Designing an antibody Fv against DNA topoisomerase IV from Flavobacteriaceae

This site asks a binder to handle mixed chemistry on a surface of strands and loops. Acidic and basic side chains lie among hydrophobic ones, so an antibody has to cover the nonpolar patches without leaving nearby charges buried and unpaired. The target is DNA topoisomerase IV from Flavobacteriaceae, possibly a single domain of it. All structures and binding outcomes here are computed predictions, not measurements.

Target sequence: MKWKHVLFSIYTLLFLSCVRGPNRECSQYKNGEFIFKTELNGELQESTFRRFGALEIDDYNGKIDSASVKWINDCEYILKSLNPKSISEKKPLHFKILSTTDSSYTFEYGLLNAENRLIGTAVKLK

Starting Fv: VH: EVQLVESGGGLVKPGGSLKLSCAASGFTVINYAMSWVRQSPEKRLEWVAEVEKYEDDTYYPDTLTGRFTISRDNAKNTLYLEMTSLRSEDTAMYYCASPGRTSRYWGQGTLVTVSA VL: DIVMTQSPSSLAVSVGEKVTMSCRSSQSLAKLSPDFQLLAWFQQKPGQSPKMLIYWADSRASGVPDRFTGSGSGTDFTLTISSVQAEDLAVYYCKQYYDGYTFGGGTKLEIK

Modelled complex:
Amino acid sequence: MKWKHVLFSIYTLLFLSCVRGPNRECSQYKNGEFIFKTELNGELQESTFRRFGALEIDDYNGKIDSASVKWINDCEYILKSLNPKSISEKKPLHFKILSTTDSSYTFEYGLLNAENRLIGTAVKLK
Amino acid sequence: EVQLVESGGGLVKPGGSLKLSCAASGFTVINYAMSWVRQSPEKRLEWVAEVEKYEDDTYYPDTLTGRFTISRDNAKNTLYLEMTSLRSEDTAMYYCASPGRTSRYWGQGTLVTVSA
Amino acid sequence: DIVMTQSPSSLAVSVGEKVTMSCRSSQSLAKLSPDFQLLAWFQQKPGQSPKMLIYWADSRASGVPDRFTGSGSGTDFTLTISSVQAEDLAVYYCKQYYDGYTFGGGTKLEIK
Repeated sequence: MKWKHVLFSIYTLLFLSCVRGPNRECSQYKNGEFIFKTELNGELQESTFRRFGALEIDDYNGKIDSASVKWINDCEYILKSLNPKSISEKKPLHFKILSTTDSSYTFEYGLLNAENRLIGTAVKLK
Repeated sequence: EVQLVESGGGLVKPGGSLKLSCAASGFTVINYAMSWVRQSPEKRLEWVAEVEKYEDDTYYPDTLTGRFTISRDNAKNTLYLEMTSLRSEDTAMYYCASPGRTSRYWGQGTLVTVSA
Repeated sequence: DIVMTQSPSSLAVSVGEKVTMSCRSSQSLAKLSPDFQLLAWFQQKPGQSPKMLIYWADSRASGVPDRFTGSGSGTDFTLTISSVQAEDLAVYYCKQYYDGYTFGGGTKLEIK
């Protein structure tokens, strides 16, 4: 009986250790200027954006867009276009920072409450 | 490497028409807002047309509306500017630019001269 | 239409000197807050097409030397070259992209 309680305690400690996720330092990325680089069909694409307070302005492939930013927690936010030009642009996007470095963050994003998610990386310029 | 090469400039009489081309390489034109910008002999720069990415929405300054038409041929990866009812004040070097609003990349330009 | 006014129209300086040039807009170029200034600077060397130097009023484009600095907000903007080099001989244009596009008339920089 005594050794079973010891085994249970060890199992519980190991299980709690396995629940820990990667370390994320998201607060440094709430504000700043960023560059997003990606490759689409062998073509390098770049976009820049600035986020300050509850606002973000993007230059996405030559399209300037203004958006509101609402942080749900330190690592997740909702982006909503302020001047949508189409039905698709009216829909809020959910962003979740998955990991950070000293100068970049990797995120997933998609329509709010949708299962299909895309992955991106942003490098902080300042 | 991104390259933009304009062609189709030349001498034309007032009231005439001309169609400029901009052949793009190193990127796919449908994925970007694309524009035309002209530079007068006095070195003044003026935006003359823009086409949005994907949706073919076009924009022009009020002073040029109805005379200039921007278009693109995605199969040829080429941007066009069709100019009609040309006037002497349309004499300029015409550049294509991408992305349209920030104008990060420019071609070498093609000269249009409108003279009697 | 937003009118862009540049001054001076021309200036001449020696290599190593500091240069400042001004761009003024007929209305504020701040979009939503002072952190978003929709103003760009371009350099056009003799016989070349324009090249973007600065966007967002104060962000250097990739490959632009540190001696080029953009500053200002609202209606008043400045391009500064901290130590002019011989290759900086050019005409410099500001451009607003807040509503449509308009360029300033340019500032011609000559090297003595």

Numbering runs sequentially along each chain, not by an antibody scheme. Binder residues are marked VH or VL, and unmarked residues belong to the target. Each round starts from the best design so far and is compared with it.

1. VH G26N + VH N31K + VL L32I. VH Gly26 grazes Glu43, the VH Asn31 backbone hydrogen-bonds to Asn61, and VL Leu32 rests against Leu55 and Leu82. The predicted effect is strongly negative, and the starting design stays. The variant has no reliable pose, so the loss cannot be traced to one substitution.

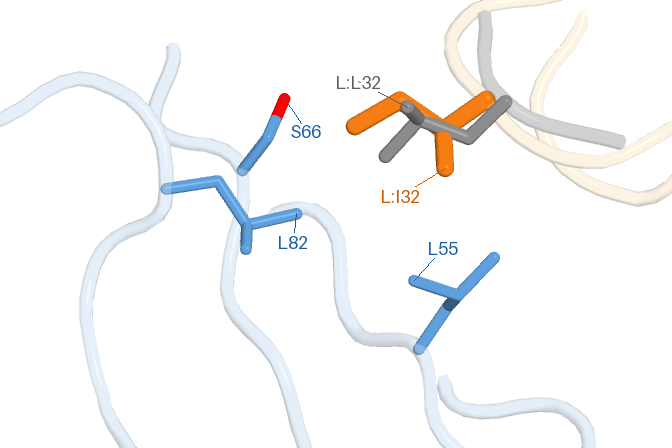
VL L32I overlaid on the earlier pose near Leu55, Ser66 and Leu82, with the old side chain gray, the new one orange and target residues blue. Only one of the repeated predictions is pictured each time, with dashes for its possible hydrogen bonds; the text counts only contacts that most of the models share.

2. VH K53L. In CDR-H2, VH Lys53 hydrogen-bonds to the Tyr60 backbone and lies against Tyr60 and Lys63. The modelled interaction gets stronger, and the substitution is carried forward. Leucine keeps both packing contacts, although that hydrogen bond is lost, as is one from VH Tyr32 to Glu43. It probably suits the aromatic ring and the lysine's aliphatic stem while removing a positive charge beside Lys63.

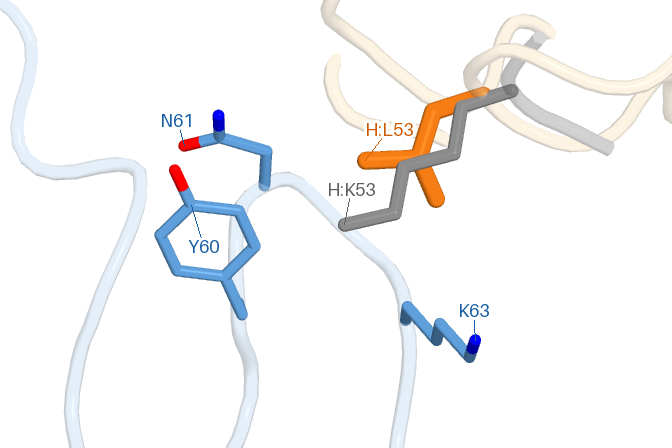
VH K53L with Tyr60, Asn61 and Lys63.

3. VH Y54I. The neighboring VH Tyr54 makes only marginal contact with Tyr60. This substitution is predicted to weaken binding sharply and is dropped. Isoleucine finds no lasting contact, but so small a change at the interface does not explain so large a loss.

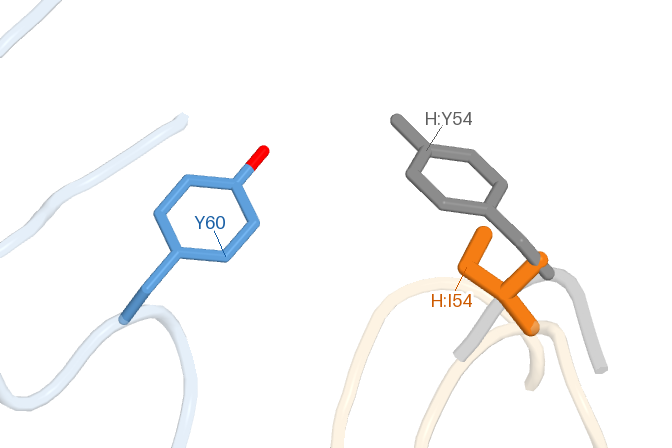
VH Y54I beside Tyr60.

4. VH A33S + VH R101T + VL K31L. VH Ala33 makes a main-chain hydrogen bond with Asn61 and sits against Gly62. VH Arg101 brushes Gly62 and Ile64, and VL Lys31 lies on Ile57. The modelled interaction gets much weaker, and none of the three is kept. With no dependable pose, their effects cannot be separated here.

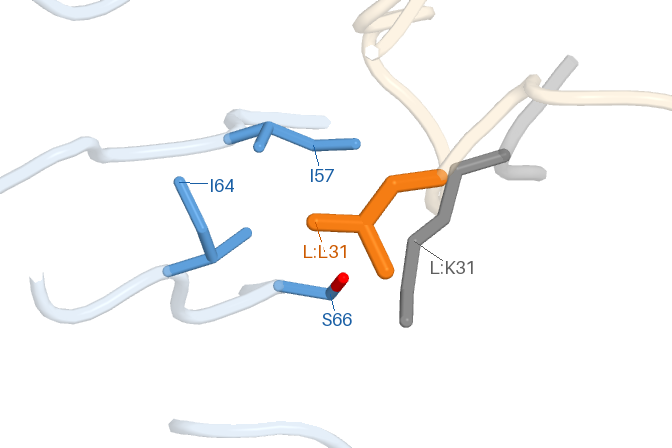
VL K31L overlaid on the earlier pose near Ile57, Ile64 and Ser66.

5. VH A33S + VL L32E + VL D35E. VH Ala33 meets Asn61 and Gly62, while VL Leu32 covers Leu55, Ile57 and Leu82. VL Asp35 touches Phe52 and bonds to Arg50 through its backbone. The set is predicted to impair binding and is discarded. VH Ser33 keeps only the Asn61 bond, and VL Glu35 reproduces the old contacts. VL Glu32 retains Leu55 and hydrogen-bonds to Ser66 but leaves Ile57 and Leu82. A carboxylate on this hydrophobic patch is a plausible cause.

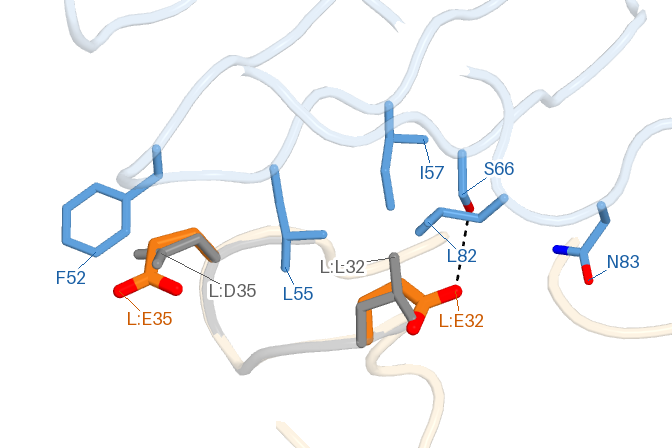
VL L32E + VL D35E with Phe52, Leu55, Ile57, Ser66 and Leu82.

6. VH T58V + VH P99F + VL K31F. VH Thr58 has no regular partner on the target, VH Pro99 fits against Asn61 and Gly62, and VL Lys31 touches Ile57. The predicted effect is heavily negative, so the round 2 design stands. No trustworthy pose emerges. Replacing the compact, rigid proline could disturb CDR-H3, but that substitution is not isolated.

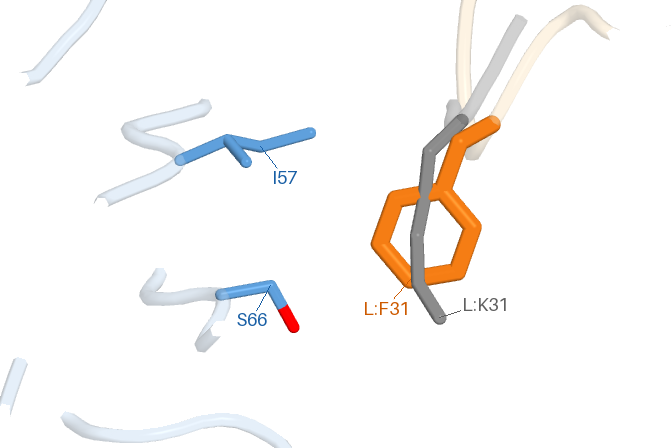
VL K31F near Ile57 and Ser66.

7. VH L53Q + VH P99I + VL F36Y. VH Leu53 contacts Tyr60 and Lys63, and VH Pro99 contacts Asn61 and Gly62. VL Phe36 nestles among Arg50, Phe52, Leu55, Glu56 and Ile57. Together the substitutions are predicted to weaken binding greatly and are set aside. The pose is uncertain, and any of these altered packing positions could be responsible.

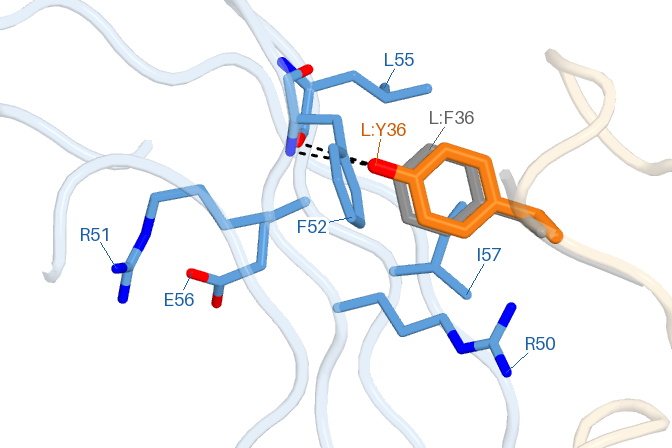
VL F36Y with Arg50, Phe52, Leu55, Glu56 and Ile57.

8. VH Y32L + VH Y54I + VL W56R. VH Tyr32 leans on Asn61, VH Tyr54 skims Tyr60, and VL Trp56 spreads over Glu33, Thr48, Phe49 and Arg50. The modelled interaction becomes far weaker, and the variant is dropped without a credible pose. VH Y54I already carries a large penalty alone. Trading a broad ring for a positive charge beside Arg50 may add to it.

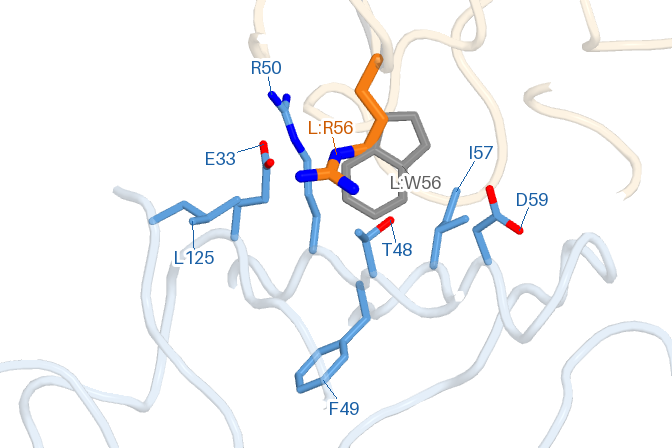
VL W56R overlaid on the earlier pose near Glu33, Thr48, Phe49 and Arg50.

9. VH R101L + VL F36W + VL L38F. VH Arg101 lightly touches Gly62 and Ile64, VL Phe36 fills the patch around Phe52, and VL Leu38 has no steady partner. The combination is predicted to impair binding severely and is not kept. The Fv docks differently, with VL Trp36 on Asn116, Arg117 and Leu118, VL Phe38 on Leu111, and VH Leu101 grazing Leu111 and Ala114. The larger rings may not fit the original site.

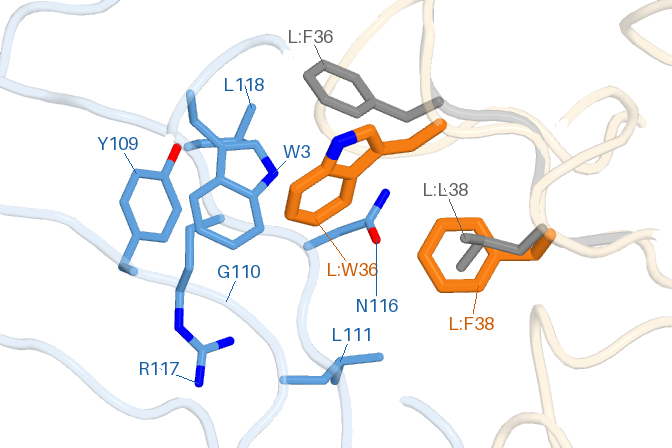
VL F36W + VL L38F near Leu111, Asn116, Arg117 and Leu118, with the old binder overlaid on the new pose.

10. VL F36Y + VL Y55L + VL S59E. VL Phe36 occupies the Phe52 patch, and framework VL Tyr55 touches Thr48 and hydrogen-bonds to Glu33. VL Ser59 bonds to both Glu33 and Arg50. The predicted effect is negative by a wide margin, and the best design so far is unchanged. No pose is convincing, though a new carboxylate beside Glu33 or an added hydroxyl in the hydrophobic patch could be costly.

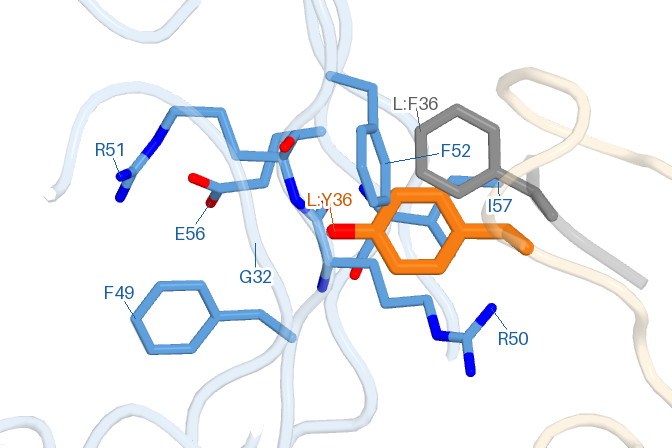
VL F36Y overlaid on the earlier pose near Arg50, Phe52, Glu56 and Ile57.

11. VH A33S + VH T102R + VL Y55S. VH Ala33 adjoins Asn61 and Gly62, VH Thr102 only just reaches Asp59, and VL Tyr55 contacts Glu33 and Thr48. This set is predicted to strengthen binding, and all three are carried forward. VH Arg102 forms salt bridges with Glu46 and Asp59, bonds to the Glu46 backbone and lies against Thr48. VH Arg104 also pairs with Glu46, and VH Tyr32 regains Glu43. VH Ser33 keeps alanine's contacts, while VL Ser55 leaves the interface. Charge pairing is the likeliest source of the gain, although no variant tests it alone.

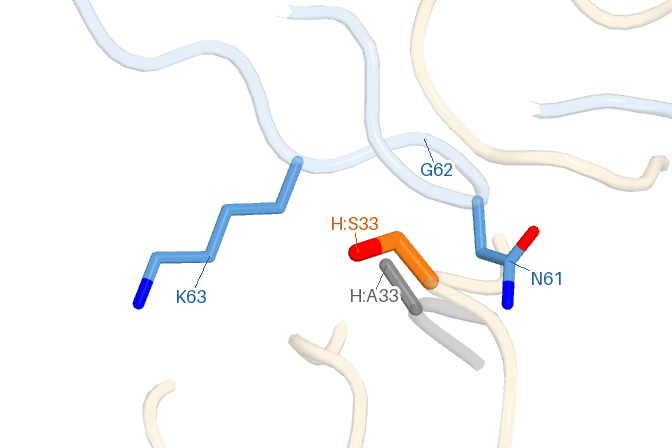
VH A33S with Asn61, Gly62 and Lys63.

12. VH N31K + VH S98I + VH R102K. VH Asn31 holds Asn61 through its backbone, VH Ser98 grazes Leu44, and VH Arg102 bridges Glu46 and Asp59. The modelled interaction gets weaker, so the round 11 design remains. VH Lys31 gains a salt bridge to Glu43, and VH Ile98 still only grazes Leu44. VH Lys102 hardly reaches Glu46 and loses Asp59. This suggests that spanning both acids takes arginine's broad guanidinium group, not merely a positive charge.

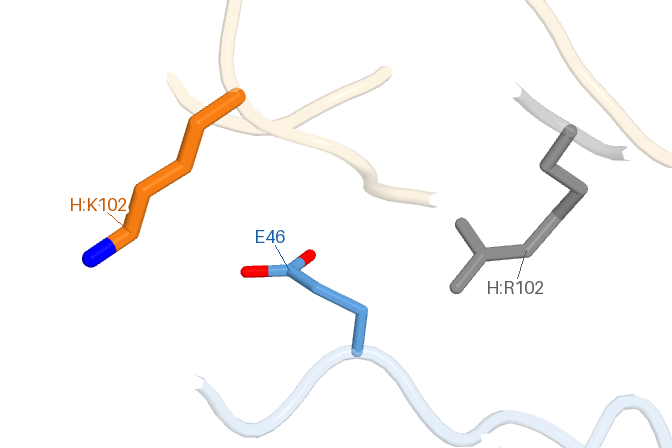
VH R102K beside Glu46, with the old binder overlaid on the new pose.

13. VL K31L. In CDR-L1, VL Lys31 rests on Ile57. The predicted effect is strongly negative, and lysine stays. Leucine still touches Ile57, so local packing does not explain the result. Farther away, VH Tyr32 loses its bond to Glu43, and VH Glu52 loses Lys63 and its salt bridge to Lys85, hinting at a shift of the whole Fv. This substitution may also account for round 4.

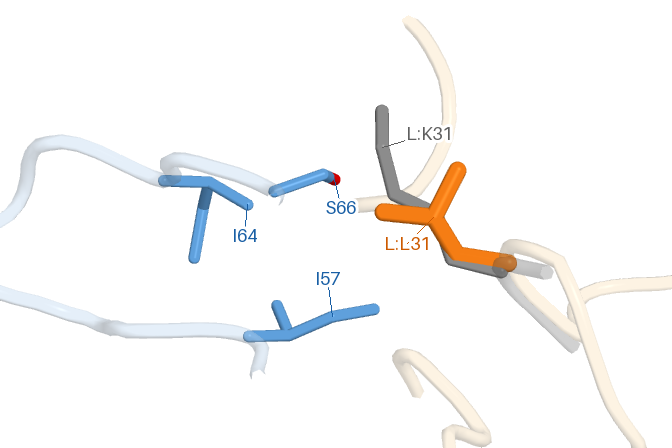
VL K31L with Ile57, Ile64 and Ser66.

14. VH L53Y + VH R101T + VL S59N. VH Leu53 lies on Tyr60 and Lys63, VH Arg101 touches Ile64, and VL Ser59 hydrogen-bonds to Glu33. The substitutions are predicted to weaken binding and are not adopted. VH Tyr53 keeps the same partners, and VH Thr101 bonds to Asp59 while fitting against Gly62 and Ile64. VL Asn59 bonds to Arg50 instead of Glu33. The loss may reflect contacts given up elsewhere, from VH Val2 to Leu44 and from VH Tyr32 to Glu43 and Leu44.

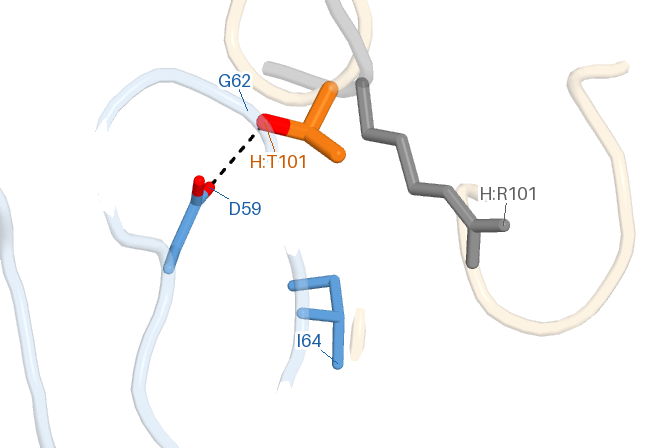
VH R101T with Asp59, Gly62 and Ile64.

15. VH Y54G + VH R101T + VL D99N. VH Tyr54 skims Tyr60, VH Arg101 touches Ile64, and VL Asp99 has no stable target contact. The set is predicted to improve binding and is kept. VH Thr101 again bonds to Asp59 and fits against Gly62 and Ile64, though VH Tyr105 loses a hydrogen bond to Glu46. Neither VH Gly54 nor VL Asn99 engages the target. Threonine's fit may help, but it also appears in rounds 4 and 14, so the credit belongs to the set. Since glycine is tolerated at VH 54, round 3 probably reflects a problem with isoleucine more than a need for tyrosine.

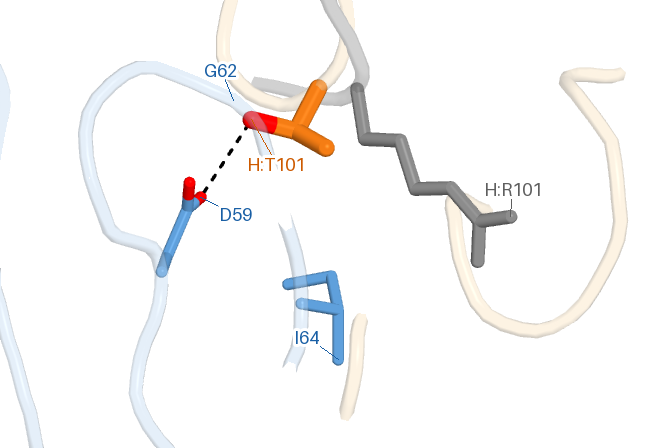
VH R101T with Asp59, Gly62 and Ile64, as modelled in round 15.

The round 15 design is the best overall, with a confidently modelled interface and far stronger predicted binding than the start. It carries VH A33S + K53L + Y54G + R101T + T102R and VL Y55S + D99N.

Final Fv: VH: EVQLVESGGGLVKPGGSLKLSCAASGFTVINYSMSWVRQSPEKRLEWVAEVELGEDDTYYPDTLTGRFTISRDNAKNTLYLEMTSLRSEDTAMYYCASPGTRSRYWGQGTLVTVSA VL: DIVMTQSPSSLAVSVGEKVTMSCRSSQSLAKLSPDFQLLAWFQQKPGQSPKMLISWADSRASGVPDRFTGSGSGTDFTLTISSVQAEDLAVYYCKQYYNGYTFGGGTKLEIK

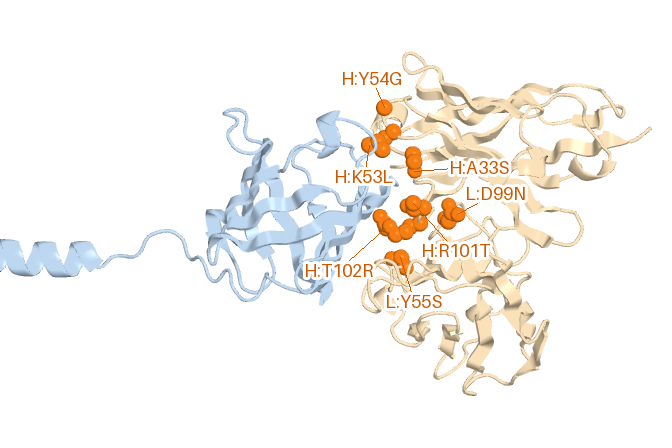
The whole final complex, with the target pale blue, the binder pale orange and side chains that differ from the start as orange spheres.

The predictions favor arginines at VH 102 and VH 104 against Glu46, with VH Arg102 also reaching Asp59 and a small hydroxyl side chain at VH 101 beside it. Along Tyr60 to Lys63, they favor leucine at VH 53, proline at VH 99 and backbone hydrogen bonds from VH 31 and VH 33 to Asn61. VH Tyr32 ties in Glu43 and Leu44, and VH Glu52 pairs with Lys85.

The hydrophobic patch of Phe52, Leu55 and Ile57 is best served in these models by VL Phe36 and VL Leu32, with lysine retained at VL 31. VL Trp56 covers Thr48 to Arg50, VL Asp58 pairs with Arg50 and Lys126, and VL Ser59 bonds to Glu33.

The clearest substitutions to avoid are VH Y54I and VL K31L, each predicted to be very harmful alone. Evidence from combined substitutions also argues, less firmly, against lysine at VH 102, an acid at VL 32, larger rings at VL 36 and replacing VH Pro99.